The target is a DUF4760 domain-containing protein from the Klebsiella/Raoultella group.

Target sequence: MEIGSVTDMISSFCNIVMAFSAAYAAYNAKKWFNRKTTENAHIQAIKLKDDIEKNLEYISSNYWILTSTIHEFRARPTAKKADEAYDDAMAIKSKITAINQLKTEIVKIENLGIKIINKEILINSVELCLNFYASACSIFHHHYETLSGEFSTTEDIYIELLDNLPNLRNEAIKQYDILLSHNFNSIFKAVD

Starting minibinder sequence: SAYETVEEAIRTAFRILRALQAENARLGGKSPAVKEGIKITNNIIRDLLDLLEEISEQMRREGQ

In silico complex, binder last:
């Protein structure tokens, strides 16, 4: 074996050892990062469940105010009440935007290394909230549109929205009880 | 028109919803399939309402 050939073999071995050492260092750095990320994901998952629970509960706790406002308009519609219905619709749209962000948070938690064992419970809860507020928003838009007489929804569709709103509220109450009956560990599991 | 098509889809979805709600009441809430149908139909109604609003906004912009 020539000296140049032995030197090439030693250099190749050293390069291989350096490559494995670099890979080992990268693996350990990633392992540490994954542990830290998992701890933060737990905190976010607890907050996510709590935020969804609060949104479901809020439907029930504020239903009477919402339906009283709707009732007052229907009993005695005025231009002032129609103007106020626009503000109510805009406030509901802001809430819809915030609730849609909860869907994004579900995906973020999965990307951070938490497995959602029972994702359907979270999705169903968010969808129920969205269905309720979308209907309420359409109802208030219809009230506002009495000012112009130019309606995006026809009277028969508006009546269907009114008639279905109590059903959506009742489903939200049932879903709230379902979500509360599931502890954190029955919904979320850390992935190693 | 696209607007009238979406309106009719919403009416059909509510007709289906009412039939499913009646069947759910008749079964005492014991059919998972009927309950799933109600959830799906409510989701469809929300999506159609969003679409109707988008069409209405487009028509107003084009009418200006």
């Amino acid at each position: 074996m020539e000296i140049g050939s032995v030197t090439d073999m030693i250099s190749s071995f050293c390069n291989i050892v350096m490559a494995f050492s670099a890979a080992y260092a990268a693996y350990n750095a990633k392992k540490w990062f994954n542990r830290k990320t998992t701890e933060n994901a737990h905190i976010q998952a607890i907050k996510l469940k709590d935020d969804i629970e609060k949104n479901l509960e809020y439907i029930s706790s504020n239903y009477w105010i919402l339906t009283s406002t709707i009732h007052e308009f229907r009993a005695r519609p005025t231009a002032k009440k129609a103007d106020e219905a626009y503000d109510d619709a805009m406030a509901i749209k802001s809430k819809i935007t915030a609730i849609n962000q909860l869907k994004t948070e579900i995906v973020k938690i999965e990307n951070l290394g938490i497995k959602i064992i029972n994702k359907e419970i979270l999705i169903n809860s968010v969808e129920l909230c969205l269905n309720f507020y979308a209907s309420a928003c359409s109802i208030f838009h219809h009230h506002y549109e009495t000012l112009s007489g130019e309606f995006s929804t026809t009277e028969d569709i508006y009546i269907e929205l009114l008639d279905n709103l109590p059903n959506l509220r009742n489903e939200a109450i049932k879903q709230y009880d379902i979500l509360l009956s599931h502890n954190f560990n029955s919904i979320f599991k850390a992935v190693d | 028109s696209a607007y009238e098509t979406v309106e009719e889809a919403i009416r059909t979805a509510f007709r289906i919803l009412r039939a499913l709600q009646a069947e759910n009441a008749r079964l005492g809430g014991k059919s998972p399939a009927v309950k799933e149908g109600i959830k799906i139909t409510n989701n469809i109604i929300r999506d159609l309402l969003d679409l109707l609003e988008e069409i209405s906004e487009q028509m107003r912009r084009e009418g200006q």

All structures and outcomes here are computed: a prediction model's score for the interface, rather than an experiment, decides each comparison.

The first candidate carries E53Q in the binder's second helix, where Glu53 forms a salt bridge with target Lys93. It is superior to the starting design by the score and becomes the parent, the design on which further substitutions are made. Gln53 only grazes target Lys93 and His141, while binder Arg11 gains packing against target Asp156. The salt bridge appears dispensable, and this site may prefer an uncharged side chain.

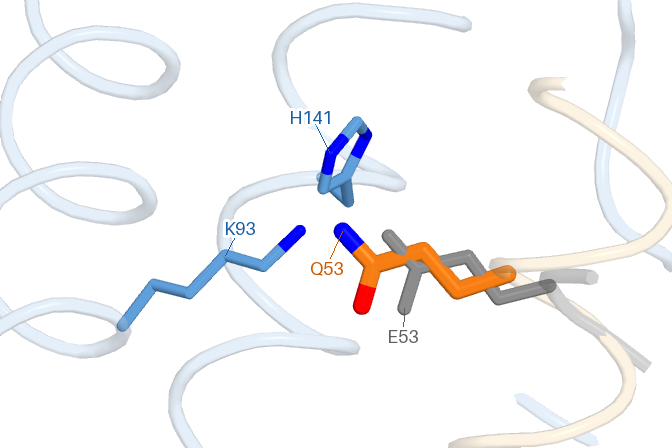
E53Q beside target Lys93 and His141, with the old side chain in gray, the new one in orange and target residues in blue. Here and below, any dashes link polar atoms that lie close in one sampled model; only those that persist from model to model count as bonds in the text.

R46L replaces a second-helix arginine that pairs with target Glu127, hydrogen-bonds to Asn131 and lies along Leu130, Asn131 and Ala134, although it also approaches the positive Lys103. The candidate is predicted to bind far more weakly, and the parent stands. Leu46 retains only the packing against Leu130 and Asn131, and binder Asn42 loses contact with target Leu168. Arginine's polar bonds probably outweigh any repulsion from the nearby lysine.

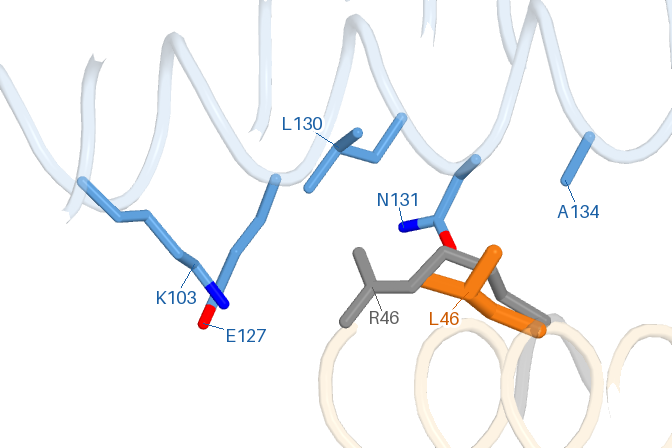
R46L with target Lys103, Glu127, Leu130, Asn131 and Ala134.

Near the end of the second helix, R60F removes an arginine that forms a salt bridge with target Glu145. The substitution is predicted to be tolerated, with no real gain, and is not kept. Phe60 finds no stable partner on the target, so the lost ion pair seems to contribute little.

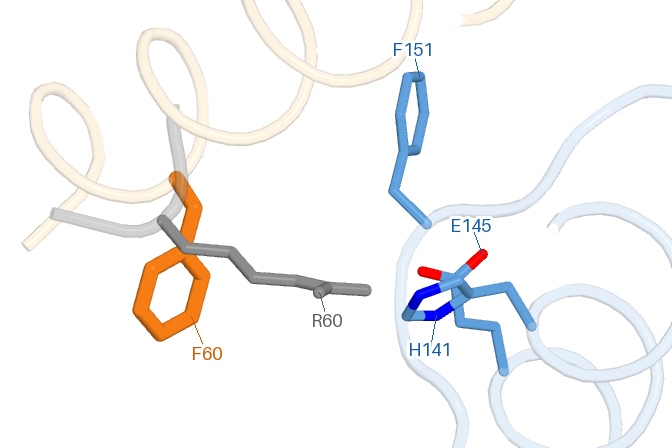
R60F with target His141, Glu145 and Phe151.

In the first helix, F14N exchanges a phenylalanine that rests against target Glu160 and Leu161. This candidate underperforms severely in silico and is set aside. The model cannot place the binder with confidence, so no new contacts can be assigned. A small polar amide plausibly cannot replace the broad nonpolar surface of the ring.

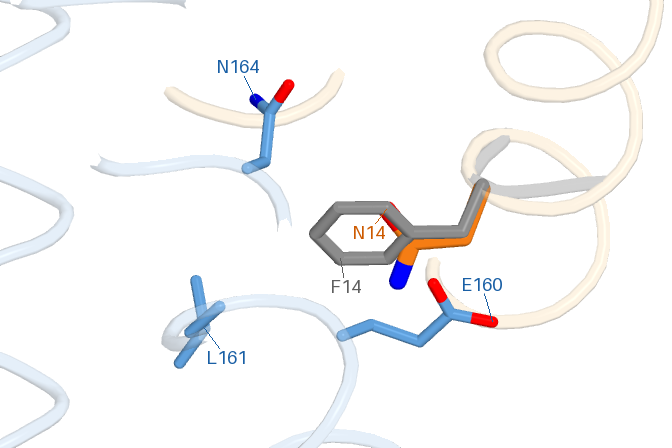
F14N laid onto the parent's pose, with target Glu160, Leu161 and Asn164.

One turn along, R18Y alters an arginine that holds target Glu160 through both a salt bridge and a hydrogen bond to its backbone. The result is inferior by the score, leaving the parent in place. Tyr18 makes no lasting contact, and binder Arg11 loses its packing against target Asp156 and Ile157, though binder Arg60 gains a hydrogen bond to target Ser152. A bulky ring may be poorly suited to engaging this acidic patch.

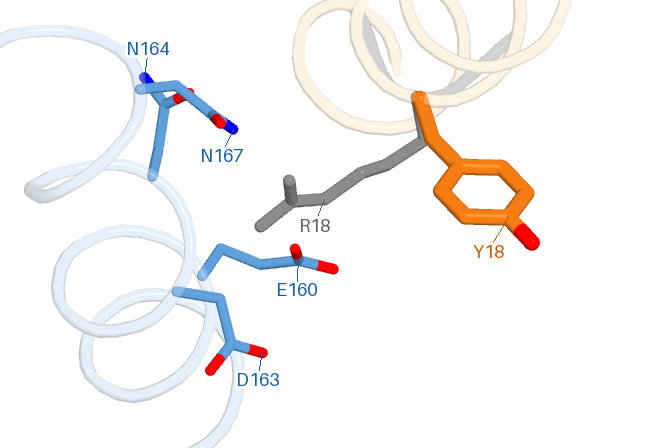
R18Y with target Glu160, Asp163, Asn164 and Asn167.

F14H puts histidine in place of the binder phenylalanine lying on target Glu160 and Leu161. The substitution is predicted to be highly damaging and is dropped. As with asparagine, no reliable arrangement of the complex emerges. Histidine is aromatic but smaller and more polar, which suggests that a flat ring alone is not enough here.

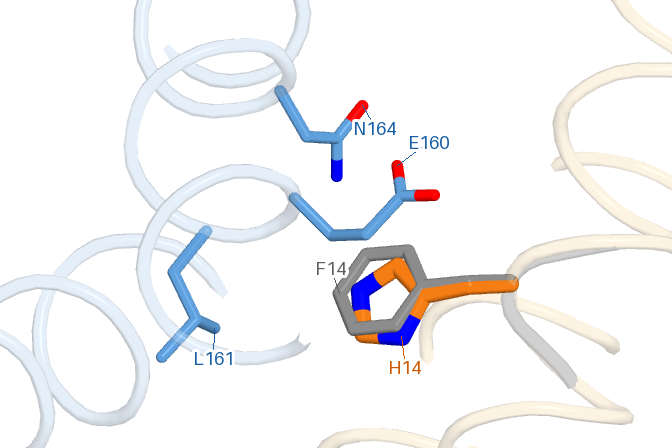
F14H superimposed on the parent's pose, with target Glu160, Leu161 and Asn164.

T12I changes a first-helix threonine that has no consistent contact with the target. By the score, the candidate is level with the parent, which is retained. Ile12 is equally unengaged, and a new hydrogen bond from binder Glu7 to the backbone of target Thr154 brings no evident benefit. Added hydrophobicity presumably achieves little without a surface to meet.

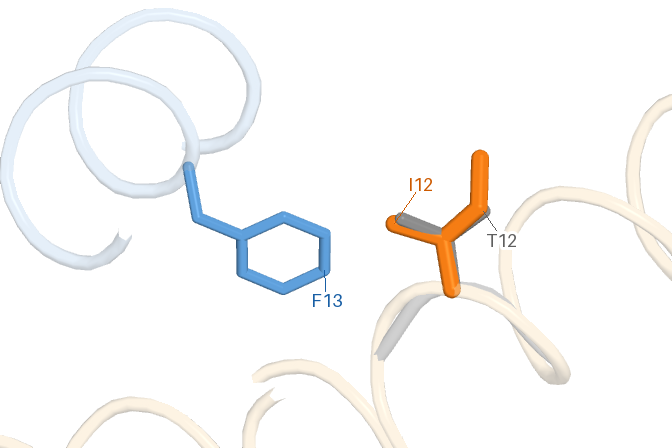
T12I with the parent binder laid onto the new pose and target Phe13 drawn.

In the second helix, N42D converts an asparagine that hydrogen-bonds to target Asn164 and leans on Leu168. Much weaker binding is predicted, so asparagine stays. Asp42 keeps both contacts, which therefore do not explain the result. Elsewhere, binder Glu7 and Arg11 lose packing against target Ile157 and Asp156, respectively, while binder Ser56 meets target Ser152. One possible cost is the partial burial of a negative charge against an already acidic face.

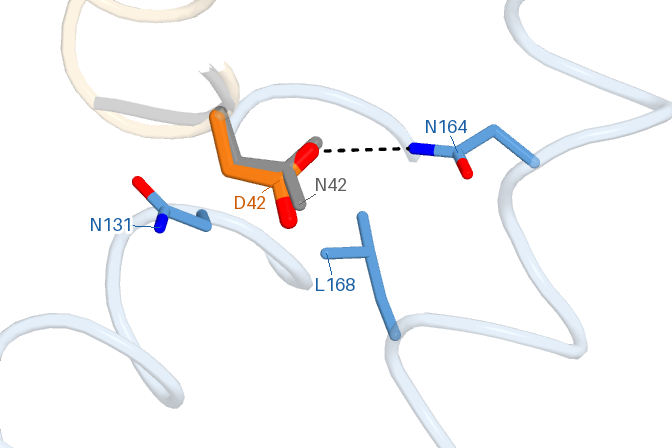
N42D with target Asn131, Asn164 and Leu168.

D50L replaces a second-helix aspartate that only brushes target Ala134. The candidate outperforms the parent in silico and takes its place, carrying Gln53 along. Leu50 packs against Ala134, and binder Glu7 gains a hydrogen bond to the backbone of target Thr154. The likely reason is a better chemical match, since leucine can cover alanine's methyl group without the cost of stripping water from a carboxylate.

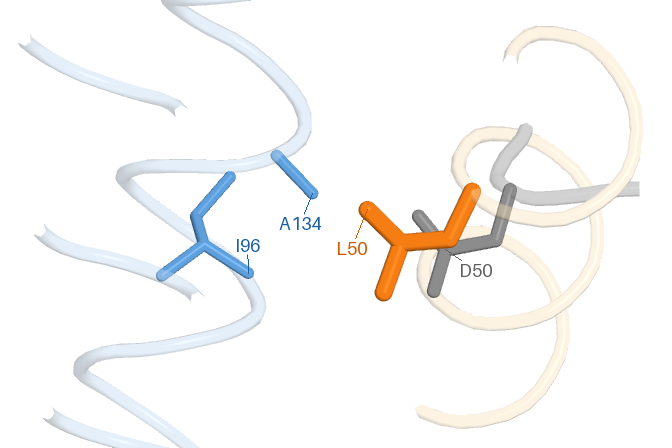
D50L with target Ile96 and Ala134.

N42Y tests a large aromatic side chain where the binder's asparagine bonds to target Asn164 and touches Leu168. It underperforms in silico and is not adopted. Tyr42 preserves both interactions and adds packing against Asn164, so the contacts again offer no clear explanation. Taken with the aspartate result, this suggests a site that prefers a side chain both compact and neutral.

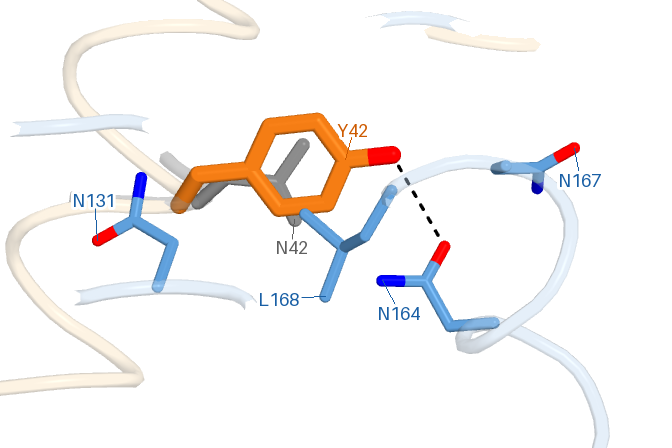
N42Y with target Asn131, Asn164, Asn167 and Leu168.

L49K substitutes lysine for a second-helix leucine that sits against target Leu161. The candidate is far inferior by the score, and the parent is unchanged. Its modelled placement is too uncertain for contacts to be read. The charged amine probably disrupts a nonpolar contact between the two leucines that helps seat the binder.

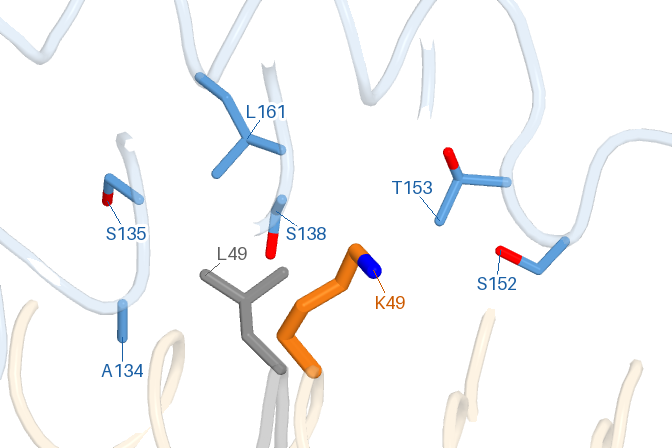
L49K with target Ala134, Ser135, Ser138, Ser152, Thr153 and Leu161.

Q53F revisits binder position 53, where the glutamine in the current parent lies against target Lys93 and His141 and hydrogen-bonds to the latter. This candidate is predicted to bind more tightly and becomes the parent. Phe53 contacts target Met90, Lys93, Cys137 and His141. Nearby, binder Glu57 gains hydrogen bonds to target Tyr86 and His141 and packs against the tyrosine. The progression from glutamate through glutamine to phenylalanine suggests a pocket that rewards nonpolar coverage more than polar pairing.

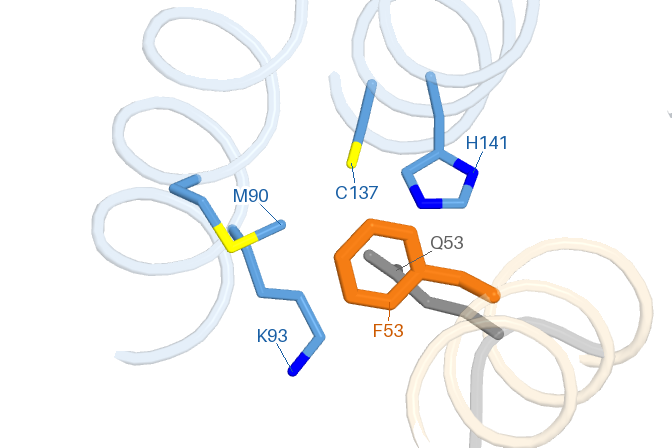
Q53F with target Met90, Lys93, Cys137 and His141.

Back in the first helix, R11N shortens an arginine that hydrogen-bonds to target Thr154, forms a salt bridge with Asp156 and lies across Asp156 and Ile157. The change is predicted to be tolerated but offers no advantage, and it is not carried forward. Asn11 keeps only the contact with Ile157. The arginine's polar bonds may be worth little on balance, perhaps because water can satisfy the same groups.

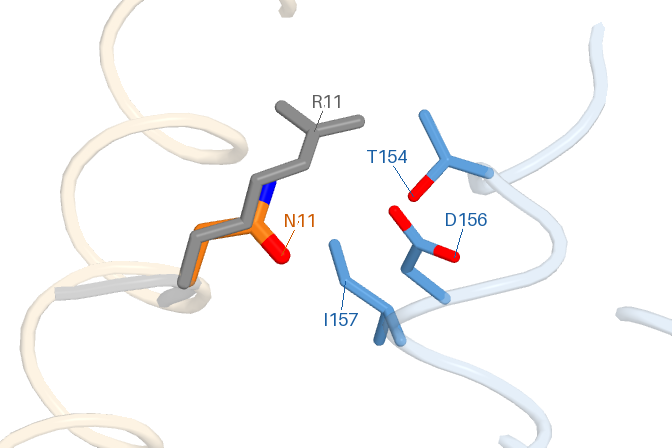
R11N with target Thr154, Asp156 and Ile157.

F14R places a positive charge where the binder's phenylalanine covers target Glu160 and Leu161. Binding is predicted to be far weaker, and Phe14 remains. Arg14 touches Glu160 and forms a salt bridge with it, but gives up Leu161. Binder Tyr3, Arg18 and Gln21 also lose their polar links to target Thr153, Asp163 and Asn164, respectively. All three replacements at position 14 point to a need for hydrophobic packing that an ion pair cannot meet.

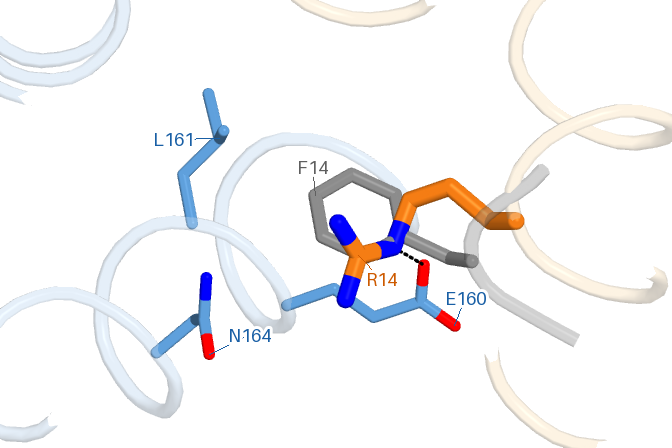
F14R with target Glu160, Leu161 and Asn164.

R18N exchanges the first-helix arginine that now forms salt bridges with both target Glu160 and Asp163. The candidate performs about as well as the parent in silico and does not displace it. Asn18 hydrogen-bonds to Glu160, and binder Tyr3 gains packing against target Phe151. Set beside the tyrosine result, this suggests that a polar link to Glu160 matters more than a positive charge.

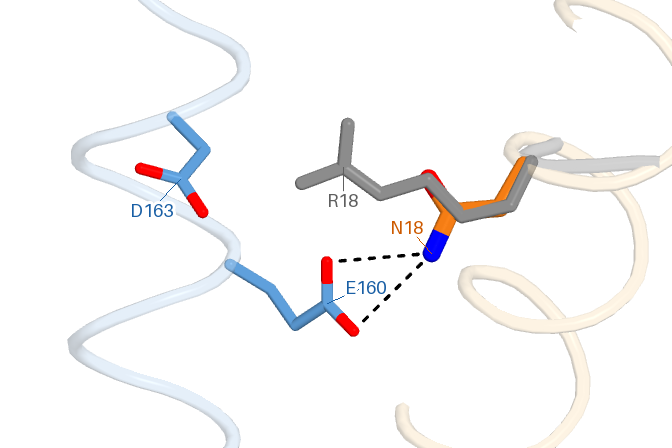
R18N with target Glu160 and Asp163.

The best design overall is the candidate produced by Q53F. It differs from the starting sequence by D50L+E53F, is far superior to it by the score, and has a confidently predicted interface.

Final sequence: SAYETVEEAIRTAFRILRALQAENARLGGKSPAVKEGIKITNNIIRDLLLLLFEISEQMRREGQ

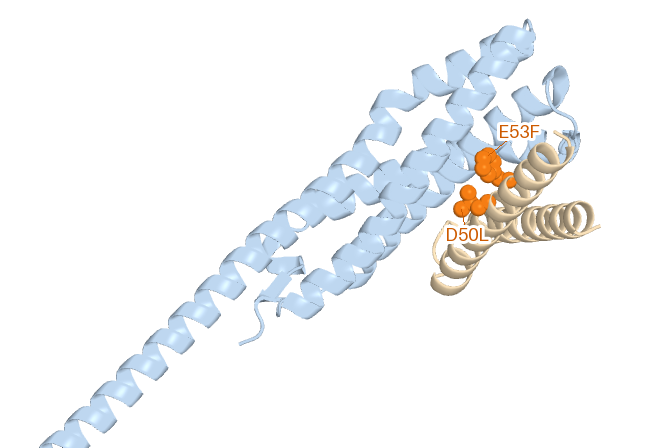
The whole final complex, with the target in pale blue, the binder in pale orange and the side chains changed by D50L+E53F as orange spheres.

The predictions favor a binder that presents hydrophobic side chains from both helices. Binder Phe14 and Leu49 converge on target Leu161, and every polar or charged replacement tried at those positions is predicted to be severely damaging. Binder Leu50 covers target Ile96 and Ala134 in the final complex, while Phe53 occupies the site lined by target Met90, Lys93, Cys137 and His141. At both positions, the nonpolar residue is favored over an acidic one.

Two polar positions on the binder also appear to carry the interface. Position 46 favors arginine over leucine, its long chain reaching target Glu127 and Asn131 while packing along the helix. Position 42 favors a compact, neutral amide facing target Asn164 and Leu168, with tyrosine and especially aspartate best avoided. Position 18 is more permissive, accepting arginine or asparagine as a partner for target Glu160, though not tyrosine. Binder positions 11, 12 and 60 each tolerate the one substitution tried. Several salt bridges can thus be given up at little predicted cost, and the predictions favor keeping the hydrophobic contacts intact over trading any of them for a new charge pair.